Reading a nanobody's grip on a MazG-like enzyme

Which residue would you look at first on this target? Start with an aspartate on a helix, a negative charge that several neighbouring residues of the binder's second loop reach at once. Around it lie greasy leucines, a glutamate and, further off, an arginine. The target is a MazG-like nucleotide pyrophosphohydrolase, and the binder is a nanobody, whose three variable loops are called CDR1, CDR2 and CDR3. Nothing here comes from the bench: the structures are computed, and each effect is called from a structure prediction model's own score for the interface.

Target sequence: MTITPSTVEALRELQQTCGDTAASKGFHDDRPVEGPELANWQGNKLLLIVSEVVEAHDEIRNGKAATKTYYPTSVGVDTGAPHKPEGVPSEIADAVIRCFDFAYTEGFDLAGIIAEKLIYNASRERLHGKKF
Starting nanobody: QVQLVESGGGLVQAGGSLRLSCAASGSNVDITTYGWYRQAPGKQRDFLAVIGRGGSTIYADSVKGRFTISRDNAKNTAYLQMNSLKVEDTAVYYCAAISKSNPDYVYWGQGTQVTVSS

Backbone model:
């Protein structure tokens, strides 16, 4: 079973939203045009993705359930503003948002690649035998 | 703002060991993630290791088993213990950090030179 064309389009819309939001906050303004500086900039963005995954792992190491989203209440001013989500699902969401933003700045269609990978993965024979 | 200062680099013979330190200072020094990278002349920066606040680690395959990243949260300092050094490990070593207060920015140190002689 592959994902539907409407699902692929929804993911493309998500990529656009993630990229536009980051751009509106100036997070792409310092992107170099080419060369080693661009590679370093790209590496920085990838490190930010890795840090979200490490933070998710740290939540588990601190005894939080992998499904727990929580909202700290330590707001110093009672404004009624939404509390920041925290926990493994929140960190995973942050990682996904950064992945779509990266695809946006680097000009590739992450939704299309996901669809292609799902088709490939579904077509593979099960590799049975020992764990490796 | 966070400043990172690496130390502990120098000249060492192949097979030897070095321990690098990365001291973080400044306002709101609540570091979620430290990383170590290295860069040889004319090359891109190579990823070596990262460590999260709670001790989760990831290593590059090229250094797994020889290098160990650690951190002391009370001192706002990360370390890279490098054992069984090879001539190929010669590079400038950089510390990276991501703070809780500025999660969209990666801070970098100025680097420390490690030279491994045969």
């Amino acid at each position: 079973m592959t994902i539907t064309p409407s699902t692929v389009e929804a993911l493309r819309e998500l990529q656009q939203t993630c990229g536009d939001t980051a751009a509106s906050k100036g997070f792409h303004d310092d992107r170099p045009v080419e060369g080693p500086e661009l590679a370093n900039w790209q590496g920085n963005k990838l490190l930010l993705i890795v840090s979200e995954v490490v933070e998710a792992h740290d939540e588990i190491r601190n005894g939080k359930a992998a499904t727990k989203t929580y909202y700290p209440t330590s707001v110093g001013v009672d404004t009624g503003a939404p509390h920041k989500p925290e926990g493994v699902p929140s960190e995973i969401a942050d990682a996904v948002i950064r992945c779509f933003d990266f695809a946006y700045t680097e000009g590739f269609d992450l939704a299309g690649i996901i669809a292609e990978k799902l088709i490939y993965n579904a077509s593979r024979e099960r590799l049975h035998g020992k764990k490796f | 703002q966070v400043q990172l200062v690496e130390s502990g680099g120098g000249l060492v013979q192949a097979g030897g060991s070095l321990r690098l330190s990365c001291a973080a200072s400044g306002s709101n020094v609540d570091i979620t993630t430290y990383g170590w990278y290295r860069q040889a002349p004319g090359k891109q920066r190579d990823f070596l290791a990262v460590i999260g606040r709670g001790g989760s680690t990831i290593y590059a395959d090229s250094v797994k088993g020889r290098f160990t990243i650690s951190r002391d949260n009370a001192k706002n300092t990360a370390y890279l213990q490098m054992n069984s050094l090879k001539v190929e490990d010669t590079a400038v070593y950089y510390c990276a950090a991501i703070s809780k207060s500025n999660p969209d920015y990666v801070y970098w140190g100025q680097g420390t030179q490690v030279t491994v002689s045969s």

Residues are numbered straight along each chain, not by an antibody scheme. The aspartate is the target's D58. In the starting design, the binder's R53, G54 and S56 hydrogen-bond to it, I98 and V106 cover the target's L47 and L48, and D104 forms a salt bridge with the target's R98. This design is the first template. Each variant is compared with the current template and replaces it only if the calculation favors it.

Problem: G54N gives a bare CDR2 position a polar side chain, while I98L reshapes a greasy one in CDR3. How does the pair fare?

Solution: The variant is expected to be a weaker binder, so the template stays. There, G54's backbone hydrogen-bonds to the target's D58 and R61, and I98 lies against L47 and L48. The model cannot place the variant reliably, so its new contacts are unreadable. Possibly asparagine is too bulky where glycine sat.

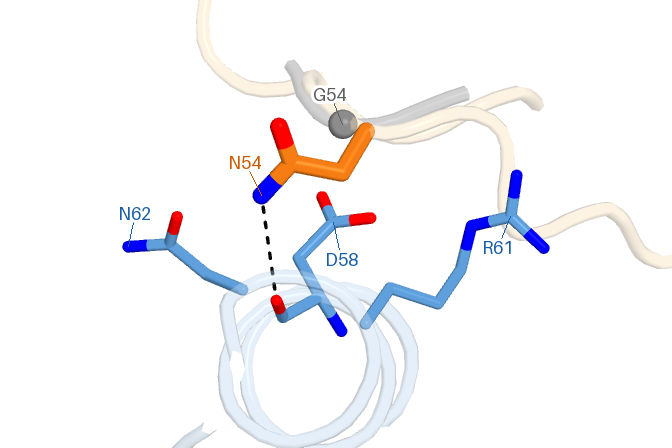
Close-up of G54N near the target's D58, R61 and N62, with the old side chain gray, the new one orange and the target's residues blue. Each close-up shows one of several predicted models, with close polar atoms joined by dashes; the text counts only contacts that most of the models share.

Problem: G52D and G54Y add side chains to two CDR2 glycines, and Y105S trims a CDR3 tyrosine. What does the calculation say?

Solution: Predicted affinity is far lower, and the template is kept. G52 only grazes the target's V54 and D58, G54 holds D58 and R61 through its backbone, and Y105 lightly touches L48. No trustworthy arrangement replaces these contacts. One likely problem is D52, a second negative charge near D58.

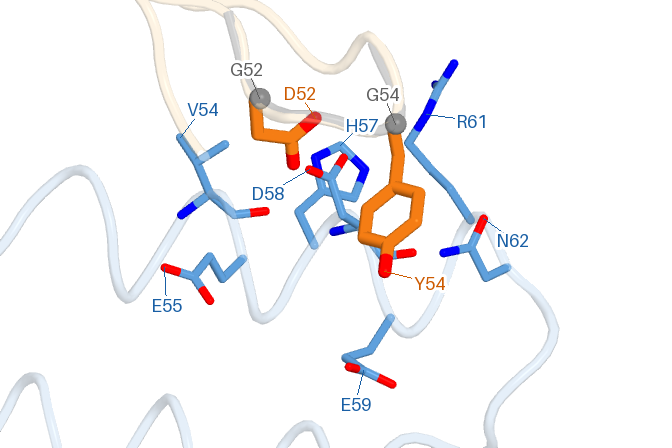
Close-up of G54Y and G52D, laid onto the earlier design's pose, with the target's V54, E55, H57, D58, E59, R61 and N62.

Problem: G52L puts a greasy side chain in CDR2, and P103S swaps a CDR3 proline for a small polar residue. Better or worse?

Solution: The modelled interface deteriorates sharply, so the template does not change. G52 sits lightly by the target's V54 and D58, and P103 hydrogen-bonds to R98 through its backbone. The variant's contacts cannot be read with confidence. Leucine may simply be too large for the space glycine leaves.

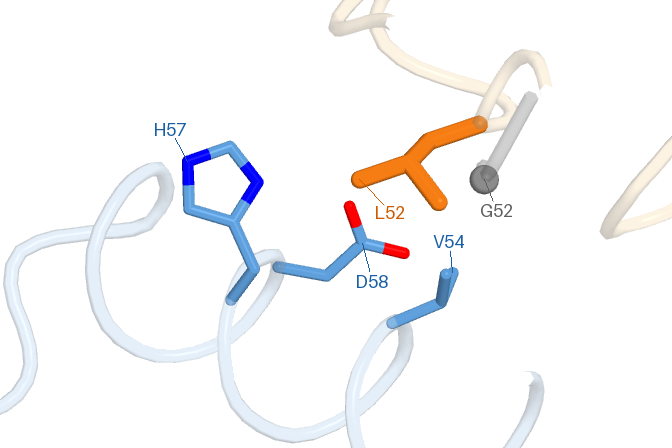
Close-up of G52L with the target's V54, H57 and D58.

Problem: S56T in CDR2 and V106L in CDR3 each add a little bulk while keeping the side chain's general character. Is that enough to matter?

Solution: It is; the pair is disfavored by the calculation, and the template stands. S56 hydrogen-bonds to the target's H57 and D58, while V106 covers N44, L47 and L48. The variant yields no dependable pose. Both positions may be snug enough for added size to hurt, though the two edits cannot be separated.

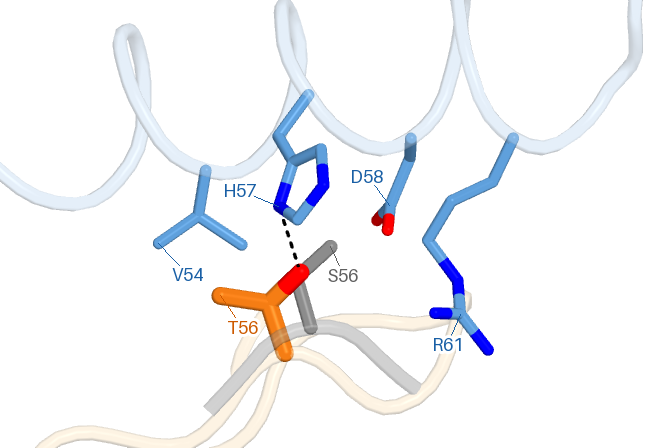
Close-up of S56T with the target's V54, H57, D58 and R61.

Problem: I98F and Y105M both alter greasy CDR3 side chains, one gaining an aromatic ring and the other losing one. What follows?

Solution: Predicted affinity falls, and the template carries on. I98 rests on the target's L47 and L48, and Y105 brushes L48. How the new side chains sit is left unresolved. Phenylalanine is as greasy as this patch would seem to like, so its larger size is a plausible culprit.

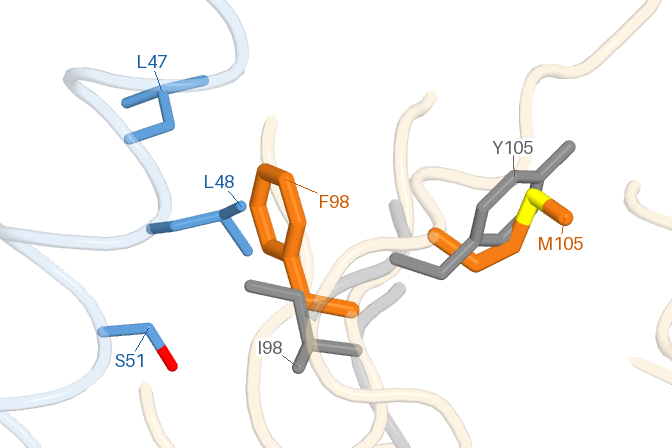
Close-up of I98F and Y105M with the target's L47, L48 and S51.

Problem: R53K keeps a positive charge in CDR2, while D104Y and V106Y bring two tyrosines into CDR3. What is the combined effect?

Solution: This is expected to be a much weaker binder, and the template remains. R53 reaches the target's D58 through its backbone, D104 packs against F27 and pairs its charge with R98, and V106 covers N44, L47 and L48. The model is unsure where the new residues go. The tyrosines, much larger than what they replace, may not fit.

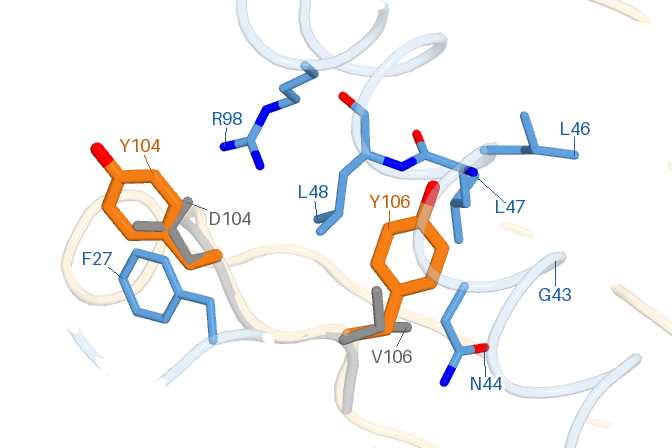
Close-up of V106Y and D104Y, laid onto the earlier design's pose, with the target's F27, G43, N44, L46, L47, L48 and R98.

Problem: A96R and P103R place two positive charges in CDR3. Does this face of the target accept them?

Solution: Not according to the calculation, which strongly disfavors the variant; the template is unchanged. A96 touches the target's L47 only lightly, and P103's backbone hydrogen-bonds to R98. No clear contacts emerge for the arginines. At 103, like charges probably repel, since R98 is also positive.

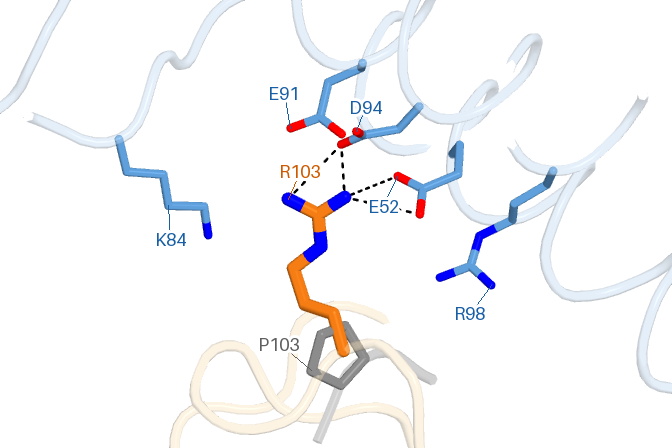
Close-up of P103R with the target's E52, K84, E91, D94 and R98.

Problem: T32D adds a negative charge to CDR1, and G52R a long positive side chain to CDR2. Do they help?

Solution: Predicted affinity drops a long way, so the template holds its place. T32 packs against the target's E55, and G52 lies near V54 and D58. Neither new side chain is placed with confidence. D32 would set one negative charge against another at E55, which is a likely cost.

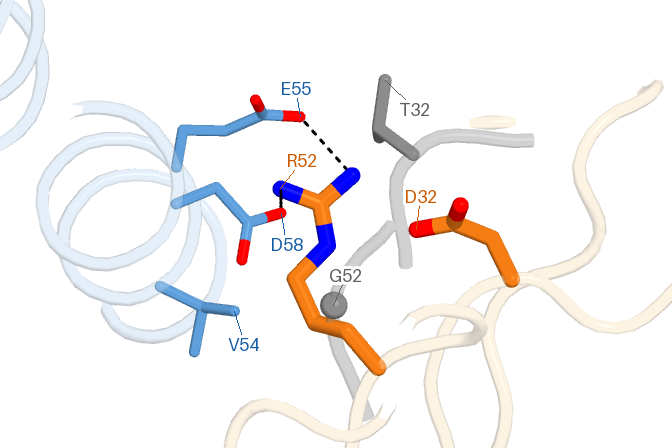
Close-up of G52R and T32D with the target's V54, E55 and D58.

Problem: V50F enlarges a greasy CDR2 residue, and I98N makes a greasy CDR3 residue polar. Which way does the prediction move?

Solution: The modelled interface is much worse, and the template goes forward as before. V50 lightly touches the target's L47, V50 and V54, while I98 packs on L47 and L48. The variant's own contacts stay uncertain. Polar asparagine is probably a poor partner for two leucines.

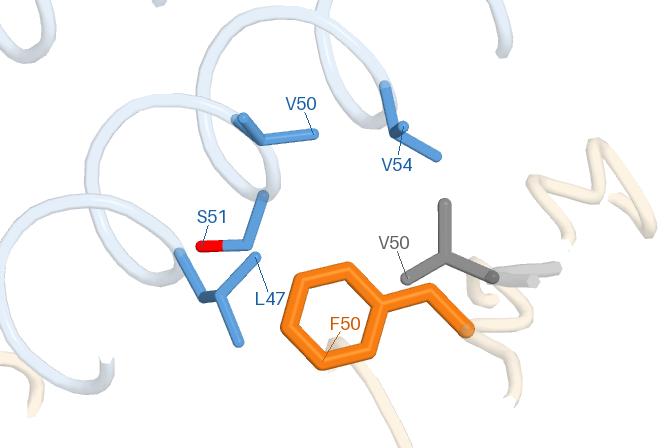
Close-up of V50F with the target's L47, V50, S51 and V54.

Problem: D104Y replaces a CDR3 acid with an aromatic residue, and V106A trims a nearby greasy one. How does the site respond?

Solution: The variant is strongly disfavored by the calculation, leaving the template in place. D104 packs on the target's F27 and has its salt bridge with R98; V106 lies on N44, L47 and L48. Nothing firm can be said of the new contacts. Alanine is smaller than valine and presumably covers the leucines less well.

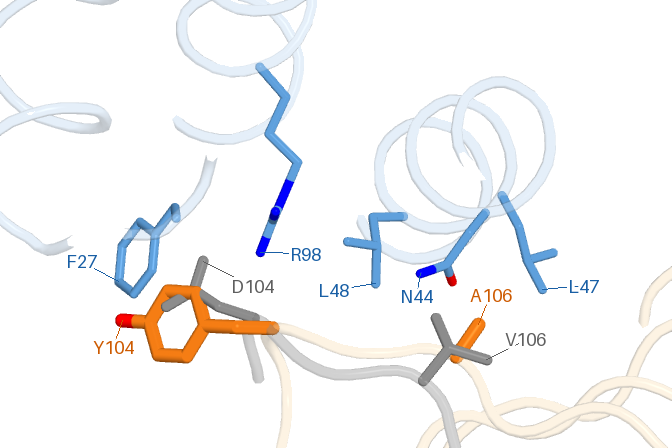
Close-up of D104Y and V106A with the target's F27, N44, L47, L48 and R98.

Problem: G54A adds the smallest of side chains to CDR2, and P103D puts an acid into CDR3. Does the pair pay its way?

Solution: Yes, predicted affinity is higher, and this variant becomes the template. A54 keeps the backbone hydrogen bonds to the target's D58 and R61 and now also packs on D58. D103 keeps the backbone hydrogen bond to R98. Elsewhere, the binder's I58 gains packing on V54, while S56 loses its hydrogen bond to H57. D103's negative charge near positive R98 may help, but the edits are not tested apart.

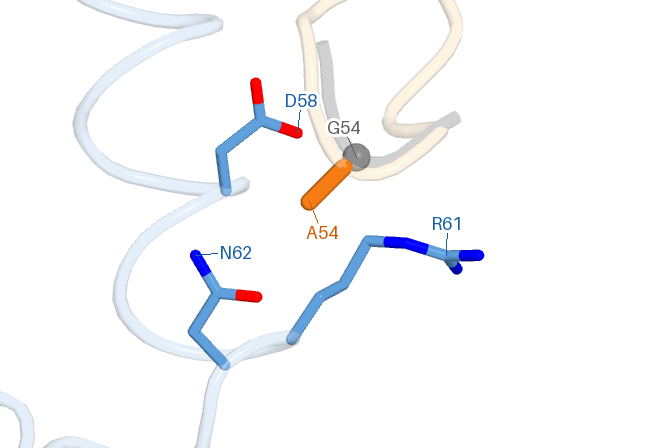
Close-up of G54A with the target's D58, R61 and N62.

Problem: Onto that template go T32I in CDR1, G55S in CDR2 and D104N in CDR3, the last removing a charge. What is the verdict?

Solution: The modelled interface improves, and the variant is the new template. I32 packs on the target's E55, which T32 had only grazed, and T33 gains a hydrogen bond to S51. S55 still merely skims D58 and R61. N104 stays against F27 but trades the salt bridge with R98 for a hydrogen bond. The larger, greasier I32 may account for the fuller packing; which edit matters most is unknown.

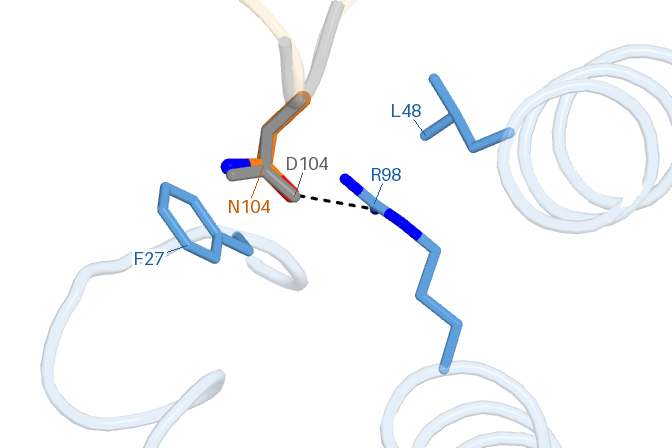
Close-up of D104N with the target's F27, L48 and R98.

Problem: A54G and S55G turn two CDR2 positions back to glycine. Is anything lost?

Solution: Something is, since the variant is expected to be a weaker binder, and the template keeps A54 and S55. G54 still reaches the target's D58 through its backbone but loses the hydrogen bond to R61 and the packing on D58. Position 55 changes little, and S56 regains a hydrogen bond to H57. The missing alanine side chain fits the lost packing, although both edits are reversed together.

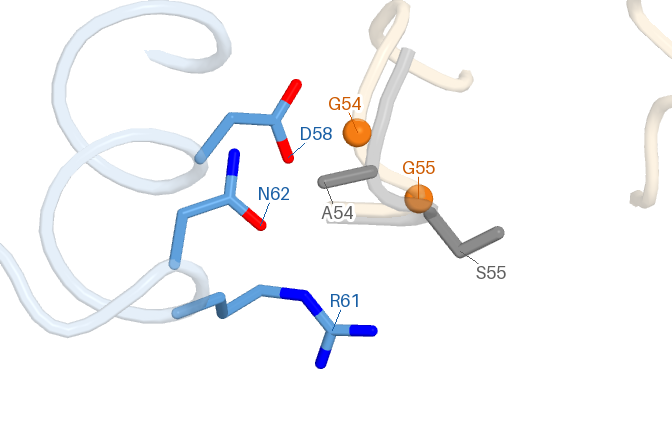
Close-up of A54G and S55G with the target's D58, R61 and N62.

Problem: T33F enlarges a CDR1 residue, S55D adds an acid to CDR2, and N104K adds a base to CDR3. What happens to the prediction?

Solution: Predicted affinity falls steeply, and the template is retained. T33 packs on and hydrogen-bonds to the target's S51, S55 grazes D58 and R61, and N104 holds F27 and R98. The model settles on no convincing replacement. K104 would bring a positive charge towards R98, a probable source of repulsion.

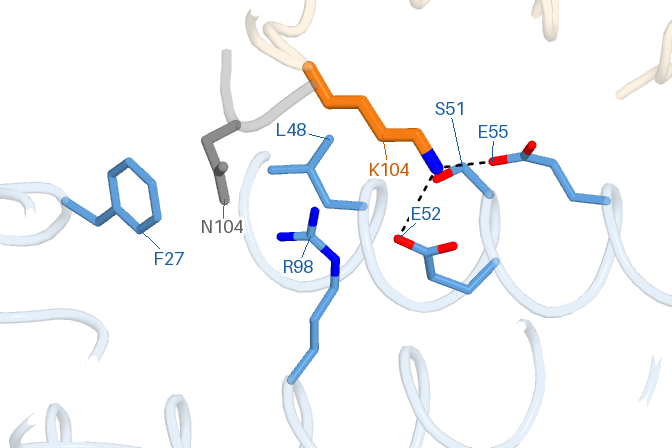
Close-up of N104K with the target's F27, L48, S51, E52, E55 and R98.

Problem: I32L in CDR1 is a change of shape alone, while N104S in CDR3 shortens a polar side chain. Are these mild edits tolerated?

Solution: They are not; the calculation marks the variant far down, and the template stands. L32 has no lasting contact with the target, whereas I32 packed on E55. S104 still packs on F27 but loses the hydrogen bond to R98, perhaps because serine is shorter. T33 also loses its packing on S51 and its hydrogen bond there.

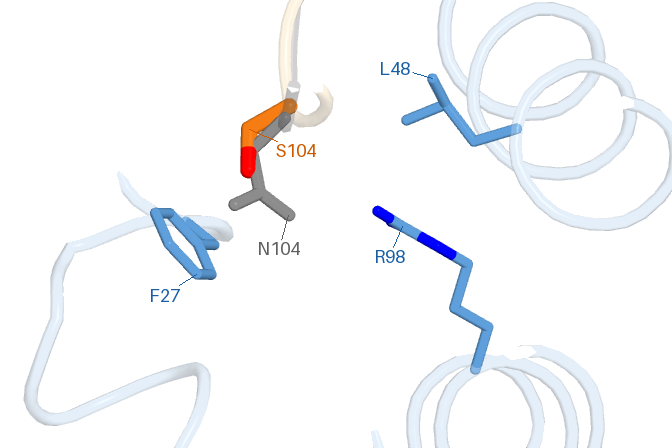
Close-up of N104S with the target's F27, L48 and R98.

Problem: N28G strips a CDR1 side chain, and A96V enlarges a small CDR3 one. Can such quiet positions shift the result?

Solution: They can: predicted affinity rises, and the variant takes over as the template. Position 28 has no steady contact with the target before or after, and position 96 only lightly touches L47 either way. The binder's framework residue R45 now packs on N40. These contacts do little to explain the gain.

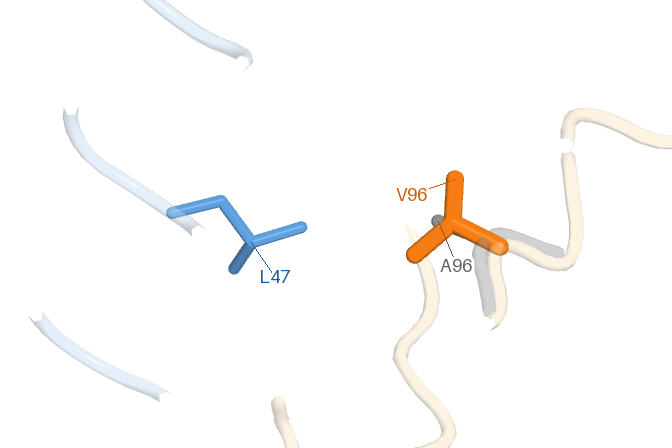
Close-up of A96V with the target's L47.

Problem: G52P brings a rigid residue into CDR2, and S55G removes a small side chain beside it. Does the loop accept both?

Solution: The modelled interface deteriorates badly, and the template is left alone. G52 lies lightly by the target's V54 and D58, and S55 by D58 and R61; the variant's version of these contacts is unclear. Proline restricts the backbone, which may disturb a loop that holds D58 largely through backbone hydrogen bonds.

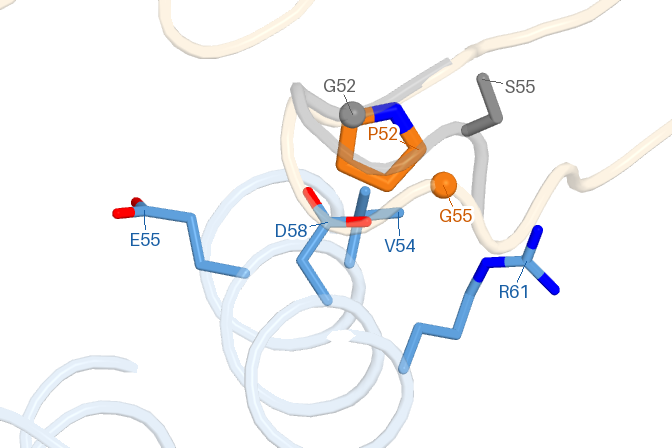
Close-up of G52P and S55G, laid onto the earlier design's pose, with the target's V54, E55, D58 and R61.

The last template is therefore the best design overall. It carries N28G, T32I, G54A, G55S, A96V, P103D and D104N, and its predicted affinity is far higher than the starting design's.

Final nanobody: QVQLVESGGGLVQAGGSLRLSCAASGSGVDIITYGWYRQAPGKQRDFLAVIGRASSTIYADSVKGRFTISRDNAKNTAYLQMNSLKVEDTAVYYCVAISKSNDNYVYWGQGTQVTVSS

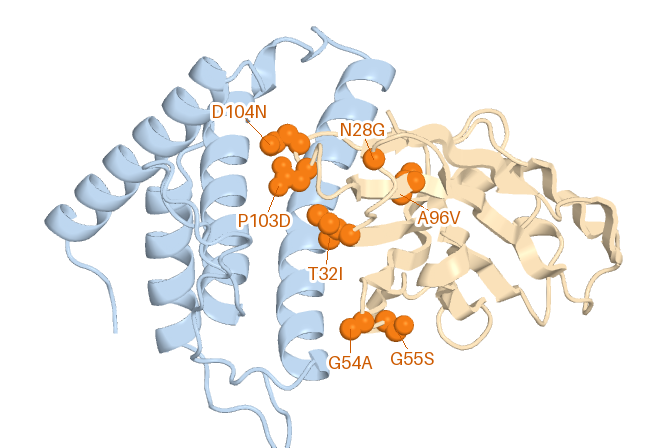
The whole final complex, with the target pale blue, the binder pale orange and the side chains that differ from the start shown as orange spheres.

So what does this target want from a binder? Around the target's D58, the predictions favor a compact CDR2: backbone hydrogen bonds from 53 and 54, serine at 56, and glycine at 52, where aspartate, leucine, arginine and proline all appear in losing variants. Alanine at 54 looks better than glycine, asparagine or tyrosine, and serine at 55 better than glycine or aspartate, though always alongside other edits.

Against L47 and L48, they favor medium-sized greasy side chains: isoleucine at 98, where leucine, phenylalanine and asparagine lose, and valine at 106, where leucine, tyrosine and alanine do. Near E55, isoleucine at 32 is favored over threonine, aspartate and leucine.

By R98, the predictions favor aspartate at 103 and asparagine at 104, and they speak against arginine at 103 and lysine at 104. Tyrosine and serine at 104 do poorly too. Most of these edits were made in company, so each preference is a lead, not a proof. One loose end remains: the binder's K100 sits close to the target's K84, like charge near like, and no variant tests a change there.